# Mutating a nanobody against a Paramecium TLDc domain-containing protein

Target sequence: MIFQSQNGYIFGAYSPCQWQQNLRNYVQDDTLSSFLFSQTQDQIYPLIQDRKQYAIYCNSGYGPTFGGGHDLHINANFKDGHQSLGHTYENKSSNLFGQDKPNISECEIFELKFI

Starting nanobody, numbered sequentially: EVQLLESGGGLVQAGDSLRLSCAASGRTSRIVRMGWFRQAPGKEREFVAAIWWSGGRQYYADSVKGRFTISRDNAKNTVYLQMNSLKPEDTAIYYCAAMYLVRVRRSSLRRFRAYWGQGTQVTVSS

This is the structural model for those sequences.
């Protein structure tokens, strides 16, 4: 998933986990391949190995939600949310939004397929 | 496109060691992660080990921790899997996997791409 904030910051996330409507729980990433990223900061924030059970959070009342903190949360309206990296995804001077709130102006959803 | 070529597989006895190599060739933009999966006859493909290119963090499946070591050679775009104290249950086809970040020249956005190798057979007899 790729998002752009109102101030032009480009960020997103990847997980191989399947989004399960109405699960109301976390999904574990056994491939350890989930990550958050900032294109603007040129940074990747990998899943912490011993936190793999919190890779994504599935709730029909939420937008895309990653980590147990939640490390990245997008509201169901795909405009607002928050970041708090460090619980499930490594934090190293992350600034995904370029500002306190994402105020998302553009969104792209992509699927990563192995061939 | 990217091509992944595994090598180093073979037939060995329990307790032996093998070293697998996976060389990436073709157009390579920016490696995000490289690693290994394996598939035994009649089983699902499973994660073995991976290395994140930024920072060099190494991740292992619990079944191989302490026996296998993943490493990389940035100059050759190659990852290695050193497999020590091999067991019959390590018998499988071992697949290299790589994830890349690709730039699209007519877009400010980047895209992720992932590739499998053809696989190399490892057989461990008792």
């Amino acid at each position: 998933m790729i998002f752009q904030s109102q101030n032009g910051y480009i960020f997103g996330a990847y997980s191989p986990c399947q989004w399960q409507q109405n699960l109301r729980n976390y999904v574990q990433d056994d491939t350890l391949s989930s990550f958050l990223f900032s294109q603007t900061q040129d940074q990747i924030y990998p899943l912490i190995q011993d936190r793999k059970q919190y890779a994504i959070y599935c709730n029909s009342g939420y937008g895309p939600t990653f980590g147990g903190g939640h490390d990245l949360h997008i509201n169901a309206n795909f405009k607002d949310g928050h970041q708090s990296l460090g619980h499930t995804y490594e934090n190293k001077s992350s600034n995904l939004f370029g500002q306190d709130k994402p105020n998302i102006s553009e969104c792209e959803i992509f699927e990563l397929k192995f061939i | 496109e990217v091509q992944l070529l595994e090598s180093g597989g073979g037939l060995v006895q329990a307790g032996d060691s093998l070293r697998l190599s996976c060389a990436a060739s073709g157009r390579t933009s920016r490696i995000v992660r490289m690693g290994w999966f394996r598939q035994a006859p009649g089983k699902e493909r499973e994660f073995v080990a991976a290395i994140w290119w930024s920072g060099g963090r190494q991740y292992y499946a619990d079944s191989v921790k302490g026996r296998f070591t993943i490493s990389r050679d940035n100059a050759k775009n190659t990852v290695y899997l050193q497999m020590n104290s091999l067991k019959p249950e390590d018998t499988a086809i071992y697949y290299c996997a790589a994830m890349y970040l690709v730039r699209v020249r007519r877009s400010s956005l980047r895209r992720f791409r992932a590739y499998w190798g053809q696989g190399t057979q490892v057989t461990v007899s008792s």

All structures and binding effects here are computed predictions; none was measured in a laboratory.

## CDR1 and CDR2 contacts

Problem. Binder R57 and R111 form salt bridges with target E90 and E108, respectively. Is the R57H, R111Y mutant predicted to bind more tightly or more loosely than the starting design?

Solution. More loosely, with no reliable placement on the target. Removing two charge pairs probably hurts, though their costs cannot be separated. The starting sequence remains the working design.

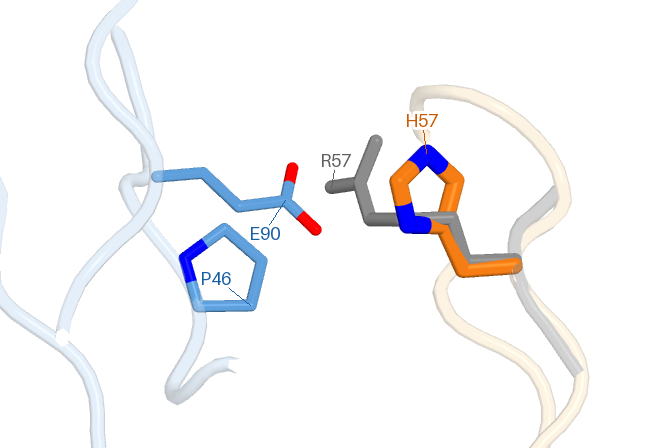
R57H near target P46 and E90, with old side chains gray, new ones orange and target residues blue in all close-ups. In every panel, a dashed line is a polar contact in that particular model; the text goes by what most predictions agree on, which may be fewer bonds.

Problem. Binder W52 rests on target S33, F35 and P46, R113 grazes target L112, and A114 meets target L112 and F114. Is W52K, R113P, A114V favourable or unfavourable for predicted binding?

Solution. Strongly unfavourable, and the pose is uncertain. Lysine may cover the largely nonpolar patch poorly, and proline may distort CDR3.

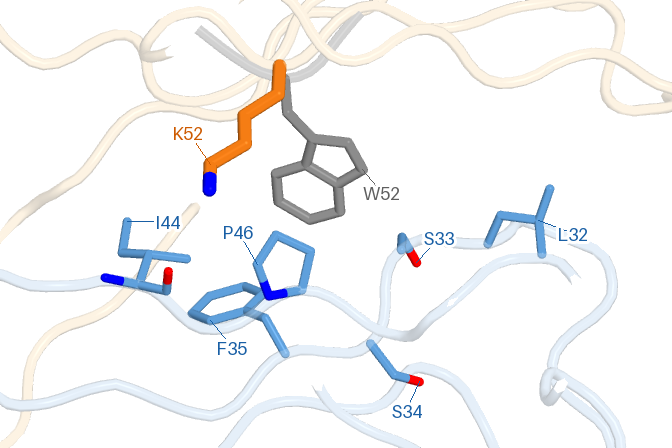
W52K overlaid on the earlier pose, near target S33, F35 and P46.

Problem. Binder R33 hydrogen-bonds to the backbone of target T31 and lies against target S33, while A98 has no steady partner. Does R33L, A98L strengthen or weaken the modelled complex?

Solution. It weakens it greatly, leaving no trustworthy pose. Leucine's side chain cannot hydrogen-bond, and extra bulk at 98 could disturb the nanobody itself.

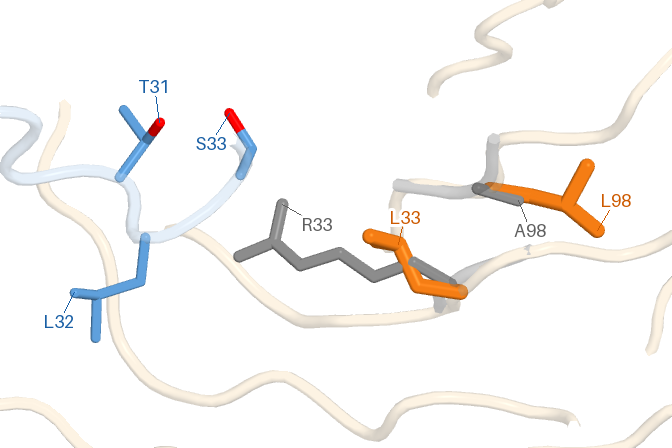
R33L and A98L overlaid on the earlier pose, with target T31, L32 and S33.

Problem. Binder R30 pairs with target D42, and R113 brushes target L112. Should we expect R30W, R113T to bind more tightly or more loosely than the working design?

Solution. Far more loosely, without a dependable pose. Losing the salt bridge is a plausible cause, though R113T may contribute.

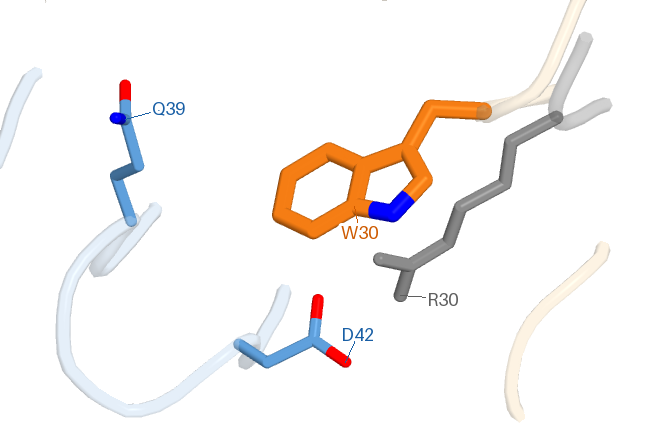
R30W near target Q39 and D42.

## Along CDR3

Problem. Binder V32 sits against target I44, and Y115 skims target F114. State whether V32I, Y115R is predicted to be favourable or unfavourable.

Solution. Neither; it looks neutral and is not kept. Isoleucine preserves the nonpolar contact with target I44, while arginine only brushes target F114 and I115, so little seems to change.

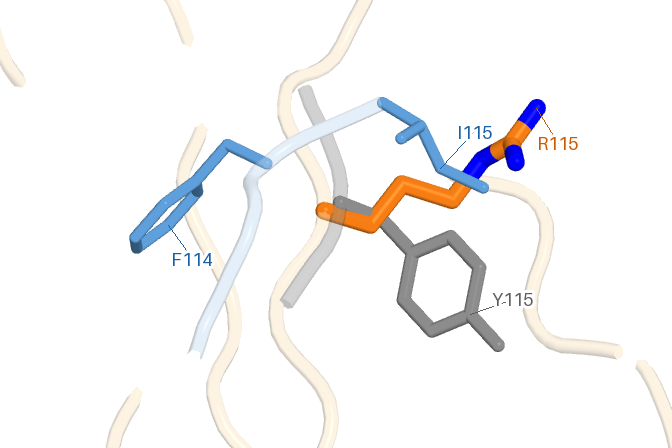
Y115R beside target F114 and I115.

Problem. Binder Y59 contacts target L32 and Q49 and hydrogen-bonds to the target's L47 backbone. Binder F112 lies on target F35 and F37, and A114 on target L112 and F114. Does Y59Q, F112R, A114V strengthen or weaken the predicted complex?

Solution. It weakens it sharply, and no clear pose emerges. A charge replacing a ring against two phenylalanines is one likely problem among three mutations.

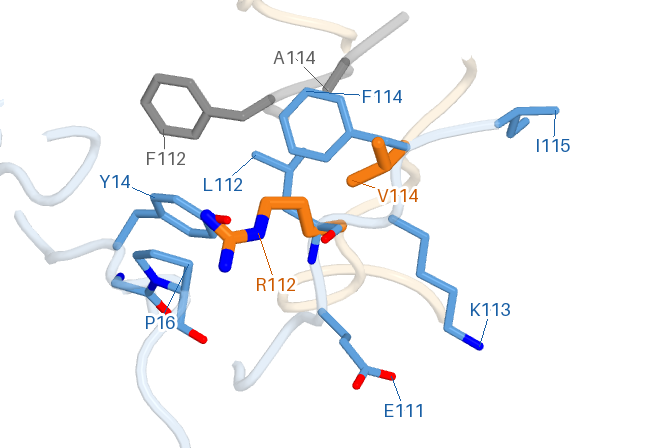
F112R and A114V overlaid on the earlier pose, with target L112, K113, F114 and I115.

Problem. Binder R30 pairs with target D42, R33 bonds to target T31, and F112 covers target F35 and F37. Is R30Y, R33L, F112K expected to bind more tightly or more loosely?

Solution. Much more loosely, with its placement unresolved. A salt bridge, a hydrogen bond and aromatic packing are all at stake, so no single mutation takes the blame.

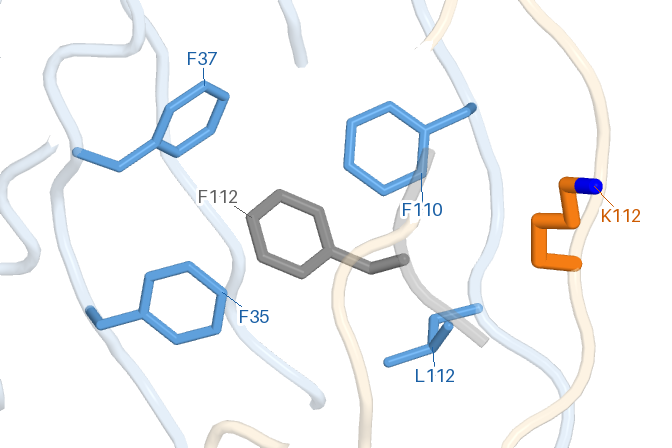
F112K overlaid on the earlier pose, near target F35, F37, F110 and L112.

Problem. The backbone of binder S108 hydrogen-bonds to target Q39, and L109 touches target I10. Is S108G, L109I favourable or unfavourable in the model?

Solution. Neither, and the working design stays. Both new residues merely graze target Q39. The contacts do not explain why losing the earlier interactions costs so little.

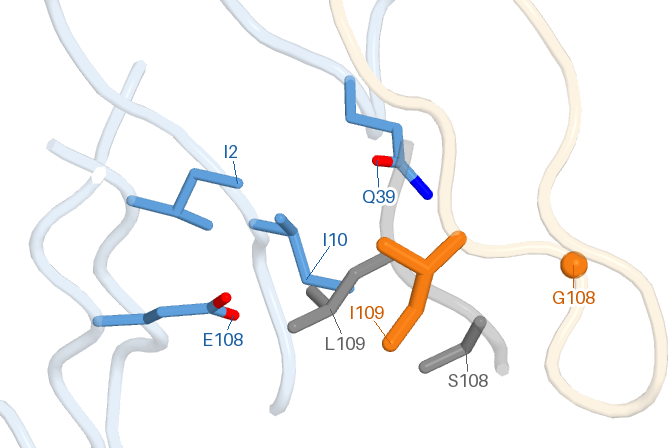
L109I and S108G near target I2, I10, Q39 and E108.

Problem. Binder S108 bonds through its backbone to target Q39, and A114 rests on target L112 and F114. Does S108R, A114G strengthen or weaken the computed complex?

Solution. It strengthens it, and this mutant becomes the working design. R108 keeps the backbone bond and reaches target Q4 with another hydrogen bond. G114 bonds backbone to backbone with target I115, perhaps because glycine allows a closer approach. Either mutation could supply the gain.

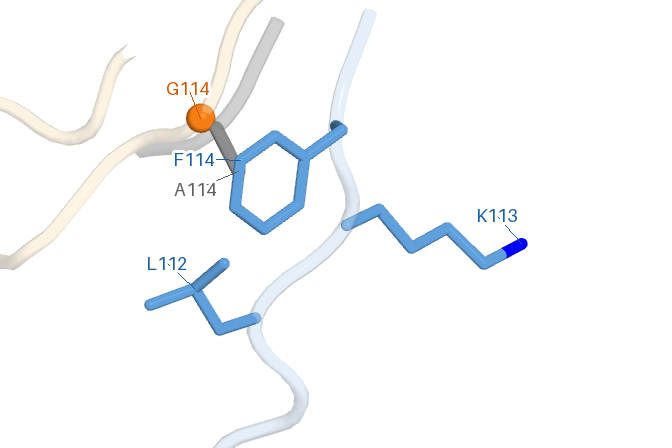
A114G beside target L112, K113 and F114.

## CDR2 and the base of CDR3

Problem. Binder Y59 lies against target L32, L47 and Q49, bonding to the L47 backbone, while G114 bonds to target I115. Is Y59K, G114P predicted to bind more tightly or more loosely?

Solution. Far more loosely, with no settled pose. Proline lacks a backbone NH and restricts the chain, which could spoil the pairing. Lysine may also suit the target's leucines poorly.

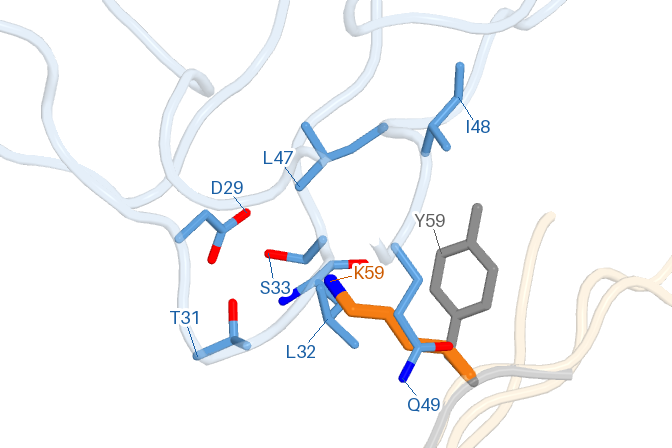
Y59K overlaid on the earlier pose, near target L32, L47 and Q49.

Problem. Binder M99 contacts target F35 and L112. Binder R110 lies against target Q39, bonds to it through the backbone, and pairs with target D42. State whether M99Y, R110H should be favourable or unfavourable for predicted binding.

Solution. Neither; it is not carried forward. Y99 hydrogen-bonds to target S33 and packs against it and target L112 and F114. H110 keeps the Q39 contacts without the salt bridge, and binder R33 gains a bond to the target's L32 backbone. Gains and losses may cancel.

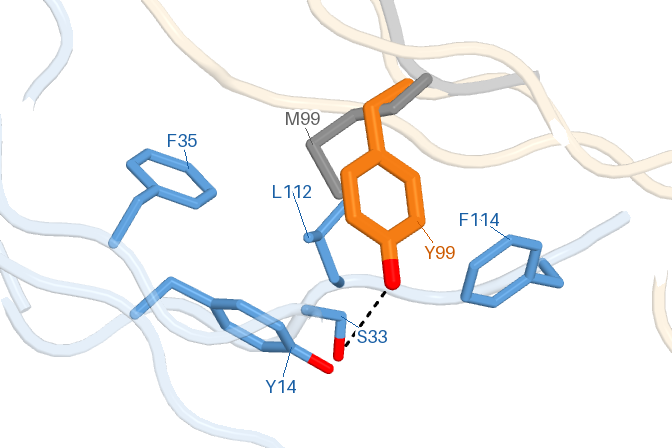
M99Y among target S33, F35, L112 and F114.

Problem. Binder R57 pairs with target E90, Y59 meets target L32, L47 and Q49, and R108 bonds to target Q4 and Q39. Does R57P, Y59W, R108Q strengthen or weaken the modelled complex?

Solution. It weakens it severely, and the pose is unreliable. Proline removes a charge pair and may bend CDR2, though the other mutations could also matter.

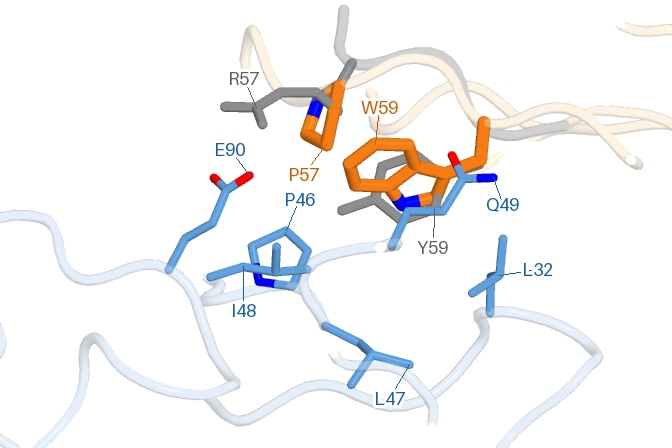
Y59W and R57P near target L32, L47, Q49 and E90.

Problem. Binder R33 bonds to target T31 and touches target S33, while A98 grazes target F114. Is R33L, A98Y expected to bind more tightly or more loosely?

Solution. Much more loosely, again without a credible pose. All three mutants containing R33L fare badly, suggesting that arginine matters, although the mutation never appears alone.

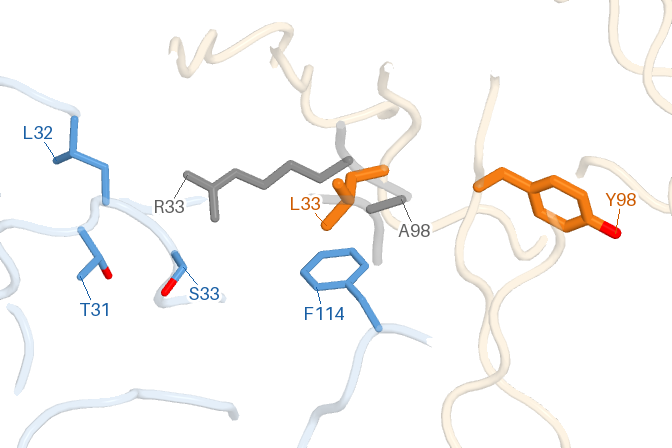
R33L and A98Y with target T31, L32, S33 and F114.

Problem. Binder Y59 contacts target L32, L47 and Q49, including its backbone-directed bond to L47. Binder R103 and R113 have no steady partners. Is Y59V, R103S, R113I favourable or unfavourable for predicted binding?

Solution. Favourable, and all three mutations enter the working design. V59 retains only target L32, S103 makes no steady contact, and I113 packs against target I115. Binder R33 also bonds to the target's L32 backbone. The new nonpolar contact may help, and tyrosine's hydrogen bond appears dispensable here.

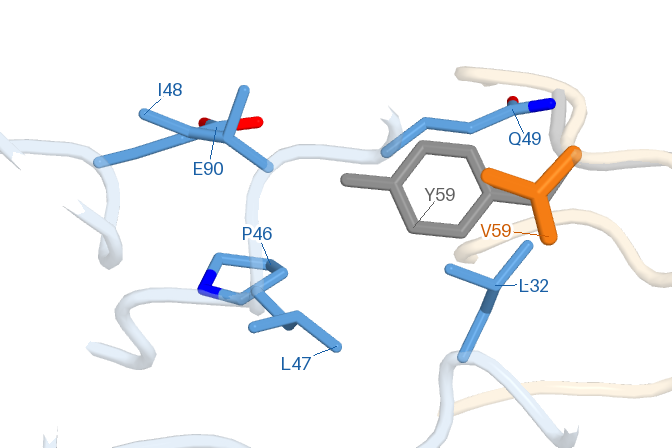
Y59V near target L32, L47 and Q49.

## CDR3 and the target's strands and tail

Problem. Binder R108 bonds through its backbone to target Q39, and Y115 now rests on target I115. Does R108T, Y115P strengthen or weaken the predicted complex?

Solution. It weakens it greatly, leaving the pose in doubt. Threonine lacks arginine's reach, and proline may disrupt the neighbouring backbone pairing.

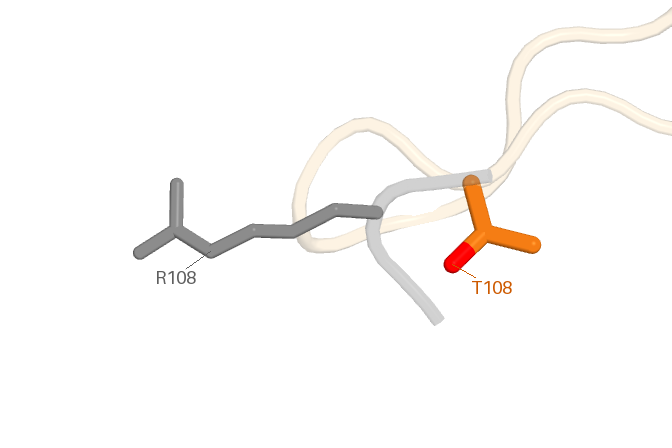
R108T overlaid on the earlier pose, with no target residue close enough to draw.

Problem. Binder M99 touches target F35 and L112, and L109 touches target I2 and I10. Is M99I, L109F predicted to bind more tightly or more loosely?

Solution. More tightly, so it becomes the working design. I99 meets target L112 and F114, while F109 spreads across target I2, Q4, I10 and E108. Binder R108 gains contact with target I10, and binder F112 with target F110. The broad ring probably covers these strands better, though M99I may share the credit.

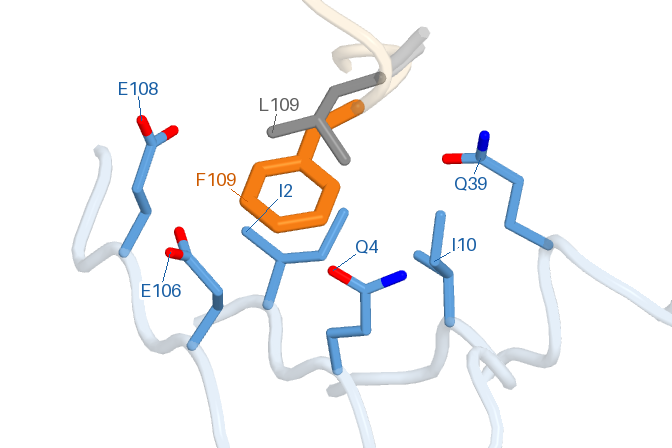
L109F near target I2, Q4, I10 and E108.

Problem. Binder R30 pairs with target D42, and G114 bonds backbone to backbone with target K113 and I115. State whether R30N, G114M is predicted to be favourable or unfavourable.

Solution. Strongly unfavourable. N30 has no steady partner. M114 packs against target L112 and F114 and keeps the K113 bond but loses the I115 bond. Binder I99 leaves target F114, while binder R33 gains a bond to target S33. The lost salt bridge, crowding at 114, or both may be responsible.

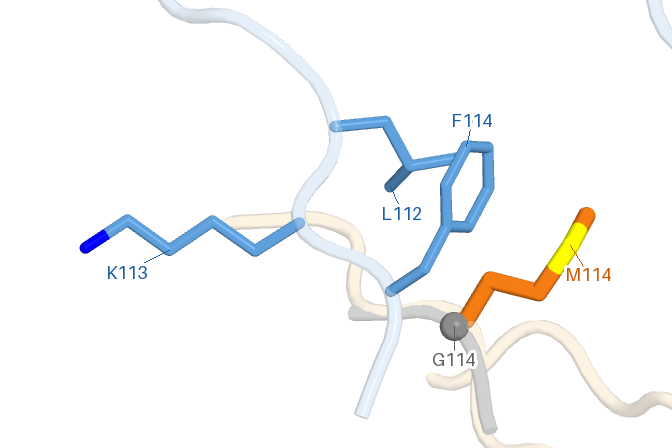
G114M beside target L112, K113 and F114.

Problem. Binder V59 touches target L32, and F109 covers target I2, Q4, I10 and E108. Does V59S, F109L strengthen or weaken the modelled complex?

Solution. It weakens it greatly. S59 still meets target L32, but L109 reaches only target I10. Reduced nonpolar coverage at either position could explain the drop.

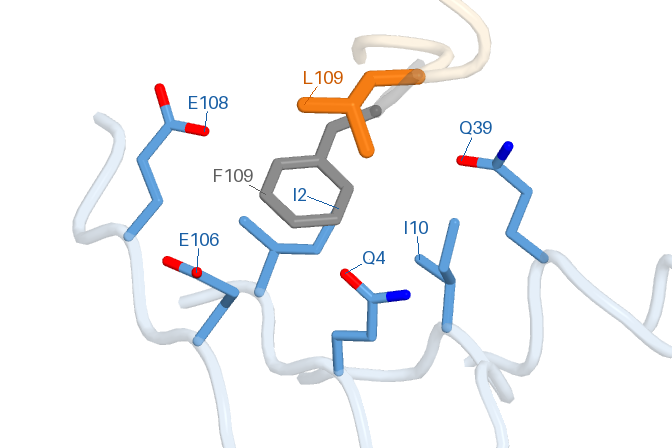
F109L near target I2, Q4, I10 and E108.

## What this target wants

The best design carries Y59V, M99I, R103S, S108R, L109F, R113I and A114G. It is predicted to bind far better than the start, with moderate confidence in the interface.

Final sequence: EVQLLESGGGLVQAGDSLRLSCAASGRTSRIVRMGWFRQAPGKEREFVAAIWWSGGRQVYADSVKGRFTISRDNAKNTVYLQMNSLKPEDTAIYYCAAIYLVSVRRSRFRRFIGYWGQGTQVTVSS

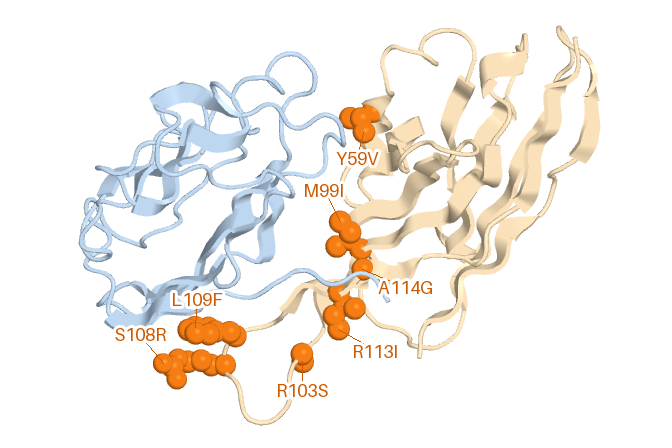
The final complex, with the target pale blue, the binder pale orange and side chains that differ from the start as orange spheres.

Since mutations always come in groups, individual preferences are inferences. The predictions favour aromatic binder residues on the target's nonpolar patches: W52 on target F35, I44 and P46, F109 on target I2 and I10, and F112 on target F35, F37 and F110. Aliphatic side chains suit binder positions 32, 59, 99 and 113.

They also favour arginines facing acids: binder R30 with target D42, R57 with target E90, R108 with target E106 and R111 with target E108. Binder R110 also pairs with target D42 but seems more replaceable. Binder R33 holds the target's backbone at T31 and L32, and G114 pairs with it at K113 and I115.

The predictions argue against positive charges replacing binder W52 or F112, leucine at 33, bulk at 98 or 114, and prolines at 57 or 113 to 115.